User: The target is a DinB family protein from unclassified Caldilineaceae.

Target sequence: MQPADITDGQKTDDLRQLANDMIDVQLSMIADCTDADVFFTPIDEAADDPHAVSKEEVGMAWTLGHVIVHCCASSEESTFLAAELARGVENHGRSRYEPHWSTIKTIRQCREALEDSRRMRLATLEVWPRQPDLDKRYEVWSGGPVANAMELYVVGHMHEYSHFDQIREIVRQAKAART

Starting minibinder: QPSFSFFDIFLDIAKEFGLSPEERQEFFSEFLRDFMSLLRKRRFEKLTLSEFKELLKEPFQDFLEDYFFN

Co-folded model of the target and the binder:
């Protein structure tokens, strides 16, 4: 497999643009945030994380840093799974790994996480073959449509987009609290 | 973890257009393409679930008309 063998470009070009746009928008949303904004605990009555590492964290409102590392980890995992589908190899399944939110304390860490994630998402596209396998599918949701490589890449980013309102609200509350 | 609201948008639109489970699978790629195009056109601005459904109906209807009648 040739990392430089991008398809006639159009399919992976759309995926590159999507990944770049997702990162650029998040960087824009936090452009004037400070370290205080990153560890600010918002009021979030809907907080419910069934994957929390402890029962105390299930209902805990997420900080800005928490949401950002979650989105980066989840989207990167989707791009790795998509690359496996595109190559026609056995899919290893989801790990759901993400760095613990308490390790993210500064706005610089948030920006670095976003840029590292951009690099990783784009790099996964470099291992797609010139003629990617678009017939192999992965069951994303029980009972829902199954996704091929292109679709899985997109679906992971749509999950990230679903957190954008959460990010905007955390930023709004954090700024209000320090003014 | 999967986006619950994104899947709900697709299911609601598919139900509104009377798509069978097989048609939902057949047209999933087009839905994702339309969704991605909408996000770029709107510059990823805040949209409610209802706004997404309304804005996606026209391009998806156009696709179905082209698919079945052209």
């Amino acid at each position: 497999m040739q990392p430089a063998d991008i398809t006639d470009g159009q399919k992976t070009d759309d995926l590159r643009q999507l990944a770049n746009d997702m990162i650029d928008v998040q960087l824009s949303m936090i452009a004037d945030c400070t370290d205080a904004d990153v560890f600010f605990t918002p009021i979030d009555e809907a907080a419910d994380d069934p994957h929390a590492v402890s029962k105390e964290e299930v209902g805990m409102a997420w900080t800005l840093g928490h949401v950002i590392v979650h989105c980066c980890a989840s989207s990167e995992e989707s791009t790795f799974l998509a690359a496996e589908l595109a190559r026609g190899v056995e899919n290893h399944g989801r790990s759901r790994y993400e760095p613990h939110w308490s390790t993210i304390k500064t706005i610089r860490q948030c920006r670095e996480a976003l840029e590292d994630s951009r690099r990783m998402r784009l790099a996964t596209l470099e291992v797609w073959p010139r003629q990617p396998d678009l017939d192999k599918r992965y069951e994303v949701w029980s009972g829902g449509p199954v996704a091929n490589a292109m679709e899985l890449y997109v679906v992971g980013h749509m999950h990230e987009y679903s957190h954008f309102d959460q990010i905007r609200e955390i930023v709004r509350q954090a700024k209000a609290a320090r003014t | 973890q999967p986006s619950f609201s994104f899947f709900d948008i697709f299911l609601d639109i598919a139900k509104e257009f009377g798509l069978s489970p097989e048609e939902r699978q057949e047209f999933f790629s087009e839905f994702l393409r339309d969704f991605m195009s909408l996000l770029r056109k709107r510059r990823f601005e805040k949209l409610t679930l209802s706004e997404f459904k309304e804005l996606l109906k026209e391009p998806f209807q156009d696709f179905l008309e082209d698919y079945f009648f052209n």

Every structure and effect here comes from comparing computer predictions, not from measurement.

What happens when the binder's Phe28 goes to Val and Phe35 to Leu?

Model: The pair is predicted to be highly damaging. Both rings sit on the binder's second helix, Phe28 against the target's Pro145 and Val155, and Phe35 against its Met158. The variant has no reliable placement. Smaller side chains may leave these greasy surfaces uncovered, though neither swap can be blamed individually.

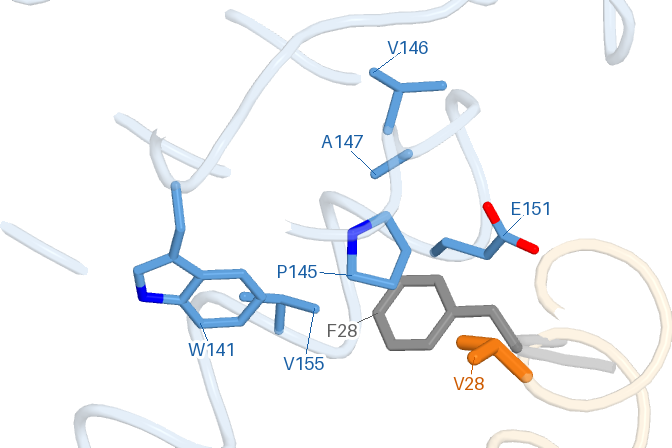
Phe28 to Val on the parent's pose near the target's Pro145 and Val155, with the old side chain gray, the new one orange and target residues blue. In every panel, a dashed line is a polar contact in that particular model; the text counts only contacts that most of the models share.

User: What about Gln25 to Leu, on the same helix?

Model: Expect a much weaker binder. Gln25 rests on the target's Pro145 and hydrogen-bonds to the backbone of its Val146. Leucine's side chain cannot make that bond, which may be why the complex becomes uncertain.

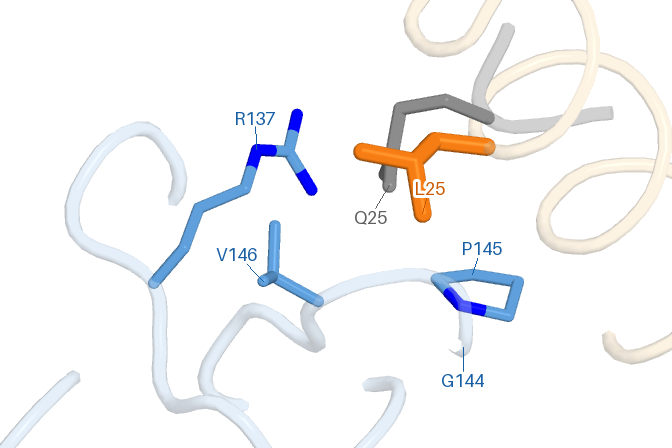
Gln25 to Leu on the parent's pose, beside the target's Pro145 and Val146.

User: And Phe52 to Ile, in the third helix?

Model: This is predicted to be beneficial, and the variant becomes the parent. Phe52 lay against the target's Tyr161, whereas isoleucine makes no lasting contact. The binder shifts, bringing its Phe7 onto the target's Val155 and His159, and its Leu11 onto Trp141. The gain seems indirect, perhaps because losing the ring lets the first helix settle better.

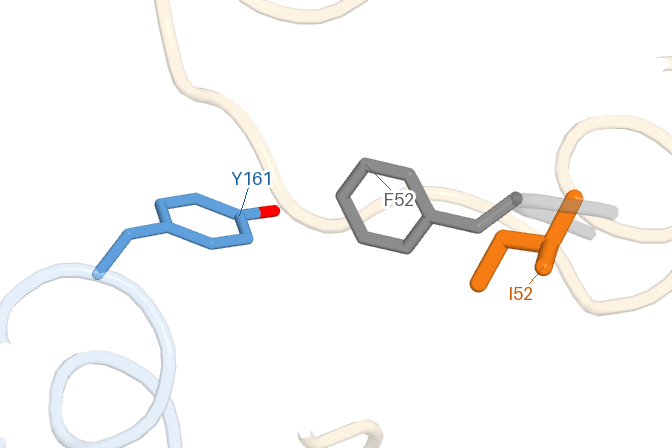
Phe52 to Ile, with the target's Tyr161.

User: How does Phe44 to Ala fare?

Model: It is predicted to be severely deleterious. From a binder loop, Phe44 touches the target's Leu18, Asp21, Met22, Val25 and Tyr161, while its backbone hydrogen-bonds to Arg168. With alanine, no convincing complex forms. A methyl group cannot fill that largely hydrophobic pocket, suggesting that the ring is an anchor.

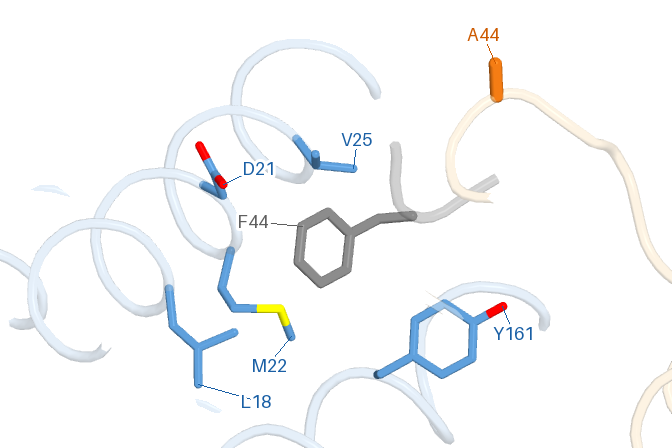
Phe44 to Ala on the parent's pose, amid the target's Leu18, Met22, Val25 and Tyr161.

User: Suppose Ser29 goes to Thr and Glu45 to Asn.

Model: Together they are expected to hurt badly. Ser29, on the second helix, only grazes the target's Glu151, and the loop residue Glu45 bonds to the target's Tyr161 through its backbone. Both contacts look possible after the swaps, so they do not explain why the binding mode becomes unclear.

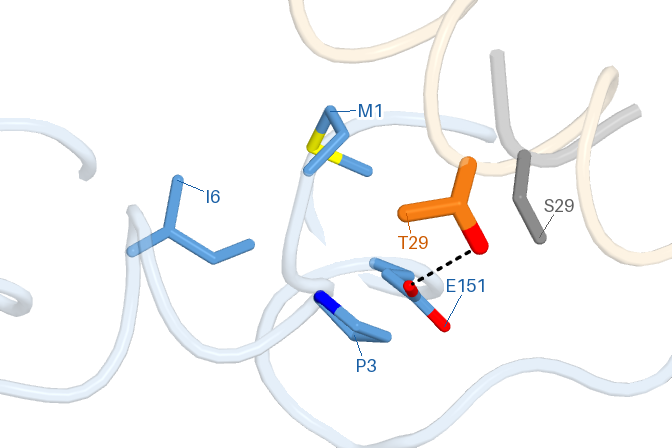
Ser29 to Thr, with the target's Glu151, Met1, Pro3 and Ile6.

User: What does the trial of Leu11 to Ile with Lys46 to Ser show?

Model: A much weaker binder is predicted. Leu11, on the first helix, meets the target's Trp141, and Lys46, in the loop, forms a salt bridge with the target's Asp165. Serine gives up the charge, while isoleucine branches closer to the backbone. Either could account for the variant's uncertain position.

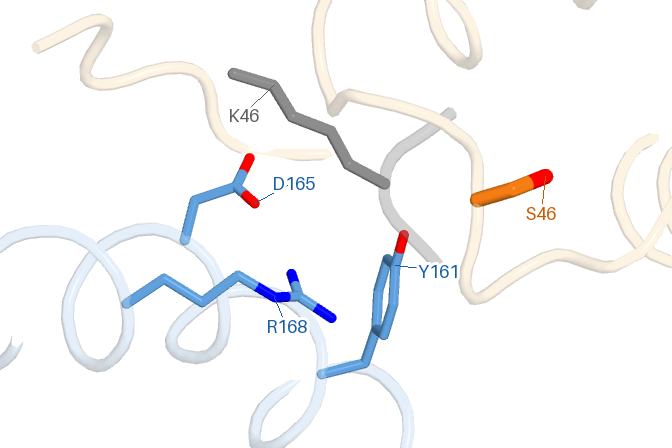
Lys46 to Ser on the parent's pose, near the target's Asp165.

User: Take Arg40 to Trp together with Phe44 to His.

Model: The combination is predicted to be very damaging. Arg40, on the second helix, hydrogen-bonds to the target's Asp14 backbone and leans on its Leu18. Tryptophan is bulky and uncharged, and histidine puts a smaller, polar ring in Phe44's pocket. No dependable complex emerges. That fits the alanine result at 44, but the two effects cannot be separated.

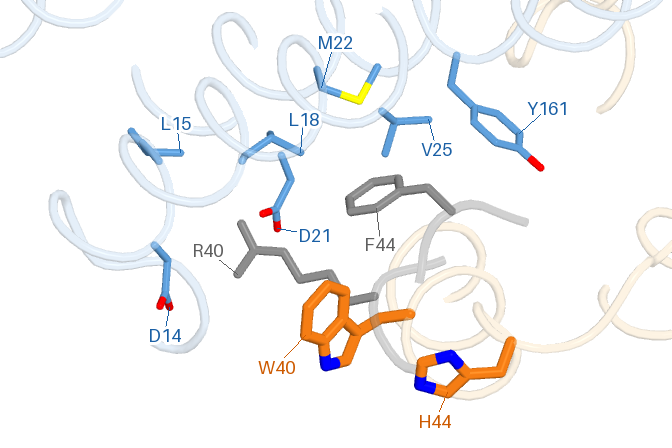
Arg40 to Trp and Phe44 to His on the parent's pose, near the target's Asp14, Leu18, Met22 and Tyr161.

User: And Leu39 to Val?

Model: This swap is expected to hurt greatly. Leu39 reaches from the second helix to the target's Tyr161, and with valine the binder finds no clear seat. Valine is shorter and less suited to helices, so lost reach or a less stable helix may be responsible.

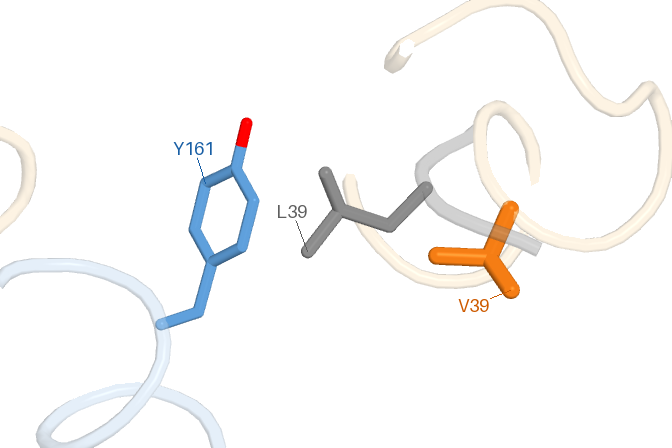
Leu39 to Val on the parent's pose, beside the target's Tyr161.

User: What comes of Pro2 to Arg plus Arg33 to Lys?

Model: The pair is predicted to be advantageous, and both swaps join the parent. Pro2, in the opening loop, had no persistent contact, while arginine brushes the target's Asp44, Ser162 and Gln166. Position 33, on the second helix, makes no stable contact either way.

The binder also moves. Its Phe4 gains the target's Tyr161 and Ser162, and its Phe6 gains Trp141, while its Phe7 leaves Val155 and His159 and its Phe10 leaves Trp141. A positive charge near the target's Asp44 plausibly helps, but neither swap is tested alone.

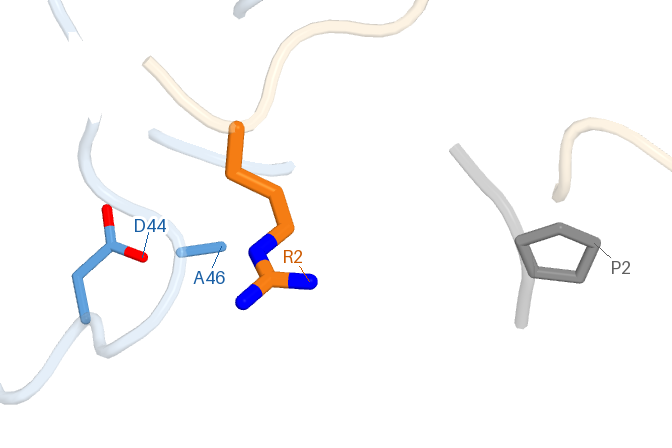
Pro2 to Arg, with the old binder laid onto the new pose near the target's Asp44 and Ala46.

User: On this parent, what about Gln1 to Val with Phe28 to Val?

Model: The prediction is strongly deleterious. The binder's terminal Gln1 only skims the target's Asp44 and Gln166, but Phe28 now lies against its Trp141, Pro145, Ala147 and Glu151. The variant cannot be placed reliably. Valine at 28 has appeared in two poor variants, which casts suspicion on losing the ring without isolating it.

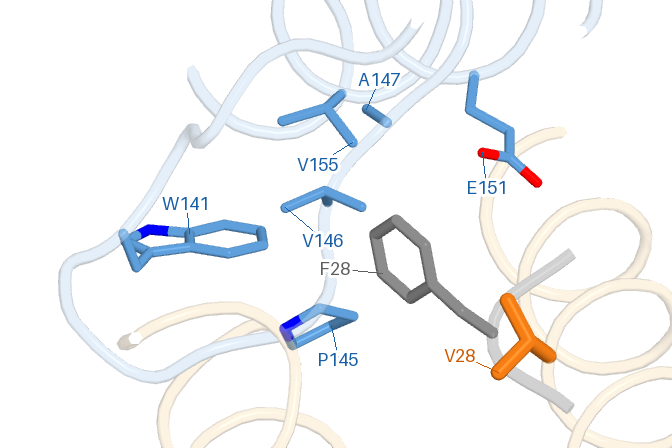
Phe28 to Val on the parent's pose, among the target's Trp141, Pro145, Ala147 and Glu151.

User: How do Phe4 to Ile and Arg40 to Ser do?

Model: They are expected to give a far weaker binder. In the opening loop, Phe4 covered the target's Tyr161 and Ser162, but isoleucine scarcely reaches Ser162. Arg40 bonded to the target's Asp14 backbone, touched Gln17 and formed a salt bridge with Asp21, and serine keeps none of this. The binder's Leu32 also loses the target's Val154. A new hydrogen bond from the binder's Ser3 to the target's His163 apparently cannot compensate.

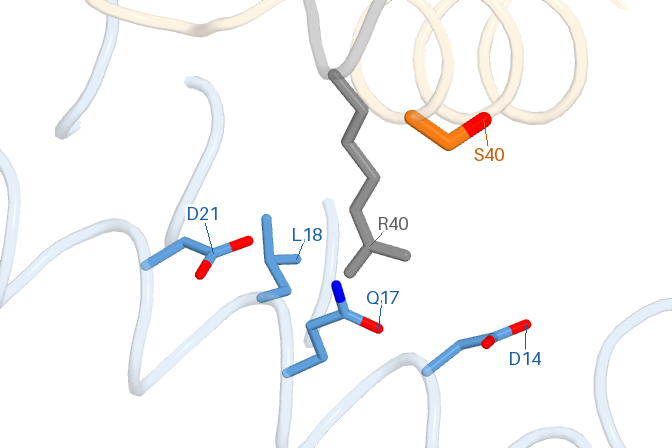
Arg40 to Ser, with the target's Asp14, Gln17 and Asp21.

User: What does Glu45 to Phe do?

Model: It is predicted to be highly damaging, and the complex becomes doubtful. Glu45's bond to the target's Tyr161 uses its backbone, so the contacts offer no direct explanation. Since asparagine here also belonged to a poor variant, the loop may depend on glutamate for its shape or charge.

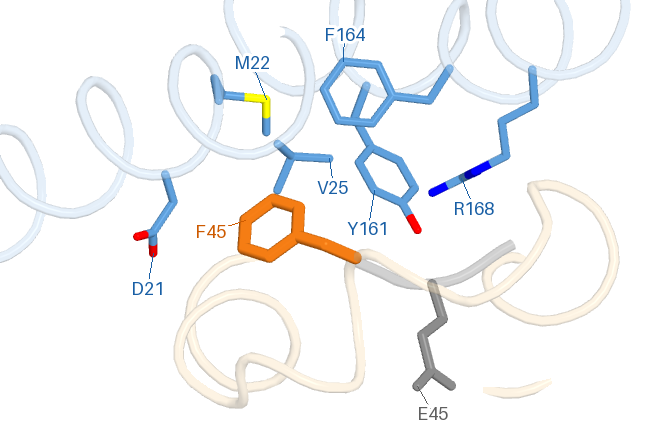
Glu45 to Phe, near the target's Tyr161, Phe164 and Arg168.

User: Consider Phe35 to Arg with Leu47 to Phe.

Model: This trial is expected to hurt severely. Phe35 sits on the target's Met158, while the loop residue Leu47 lightly touches its Tyr161 and Asp165. No trustworthy arrangement remains. Arginine brings charge to a hydrophobic contact and, like leucine earlier, removes the ring, though the added bulk at 47 could also matter.

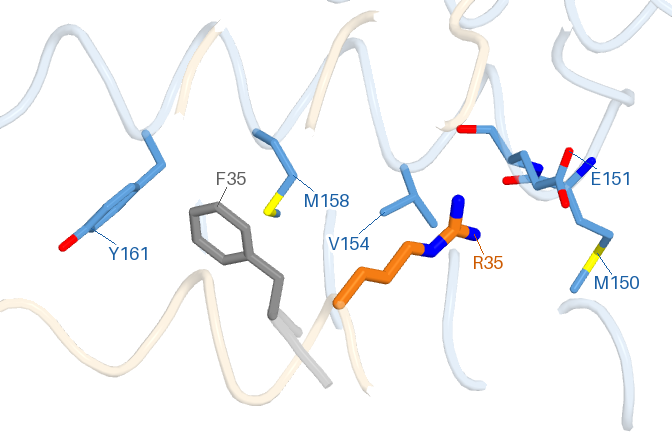
Phe35 to Arg on the parent's pose, near the target's Val154, Met158 and Tyr161.

User: And Arg24 to Met?

Model: The swap is predicted to be strongly deleterious. Arg24, on the second helix, hardly meets the target's Pro145, whereas methionine settles against its Gly144. The binder's Phe6 and Phe28 both lose the target's Trp141, and its Phe7 loses Gly144. Its Phe10 picks up Trp141 and its Phe28 picks up Val140, but this rearranged aromatic packing seems a poor trade.

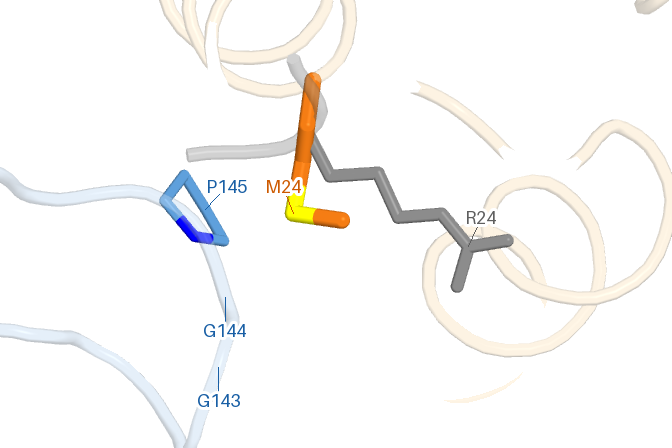
Arg24 to Met, with the old binder laid onto the new pose by the target's Gly143, Gly144 and Pro145.

User: What about Phe6 to Glu and Met36 to Phe?

Model: A far weaker binder is expected, with no well-defined docking. Phe6, on the first helix, contacts the target's Trp141 and Met158. Met36, on the second, fits among the target's Leu18, Val154 and Met158. Glutamate puts charge on a greasy patch, and a rigid ring may crowd the space around 36. Either could be the cause.

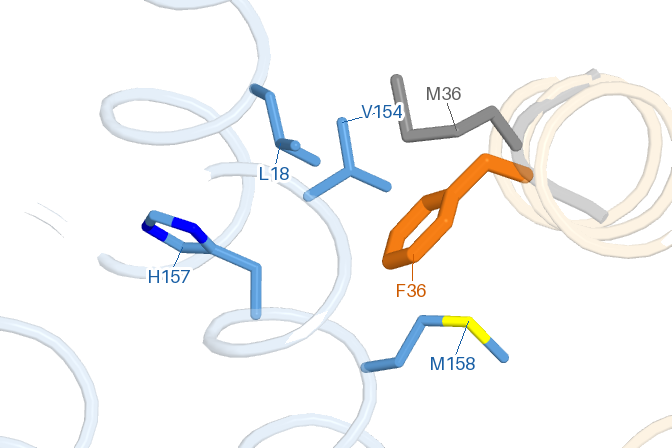
Met36 to Phe, with the target's Leu18, Val154, His157 and Met158.

User: And Leu32 to Val combined with Met36 to Leu?

Model: These second-helix swaps are expected to help, and both are kept. Val32 retains the target's Glu151 and Val154 but gives up Val155. Leu36 retains the target's Leu18 and Val154 but gives up Met158, which the binder's Leu39 also loses. Meanwhile, the binder's Arg2 rests more firmly on the target's Gln166, and its Leu47 gains a backbone hydrogen bond to Tyr161. Compact hydrophobic side chains may let the binder seat better, though the credit belongs to the pair.

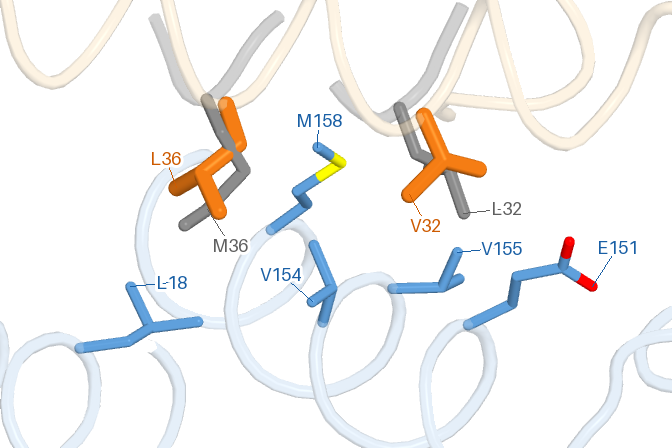
Leu32 to Val and Met36 to Leu, with the target's Leu18, Glu151, Val154, Val155 and Met158.

User: Which design is best overall, and what does this target want?

Model: The best carries Arg2, Val32, Lys33, Leu36 and Ile52. It is predicted to be a much stronger binder than the start, with a confidently modelled interface.

Its sequence: QRSFSFFDIFLDIAKEFGLSPEERQEFFSEFVKDFLSLLRKRRFEKLTLSEIKELLKEPFQDFLEDYFFN

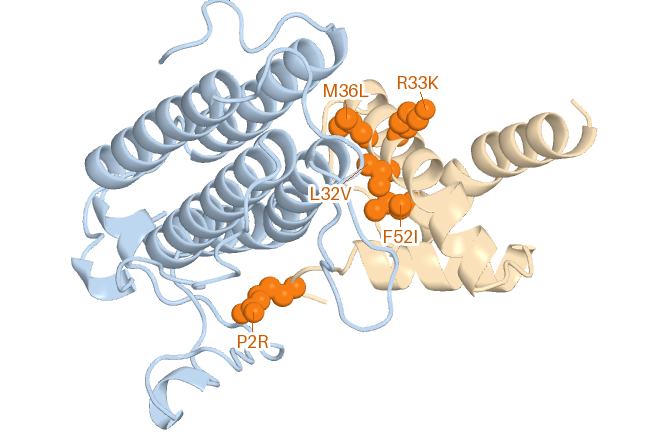
The whole final complex, with the target pale blue, the binder pale orange and the side chains that differ from the start as orange spheres.

The predictions favor a broad hydrophobic face. Single swaps support the binder's Phe44 in the pocket formed by the target's Leu18, Met22, Val25 and Tyr161, and its Leu39 against Tyr161. They also support Gln25 bonding to the target's Val146 backbone, along with Arg24 and Glu45, whose roles are less clear.

Paired swaps suggest keeping the binder's rings at 4, 6, 28 and 35, which cover the target's Tyr161, Trp141, Pro145 and Met158. They also point to compact aliphatic residues at 32 and 36, facing the target's Val154, and to positive charges at 2, 40 and 46, near the target's Asp44, Asp14 and Asp165.

The predictions disfavor shrinking the anchoring rings, putting charge on the greasy patches and making the polar positions 24, 25 and 45 hydrophobic. More contact is not always better, since the favored residue at 52 is an isoleucine with no lasting hold on the target.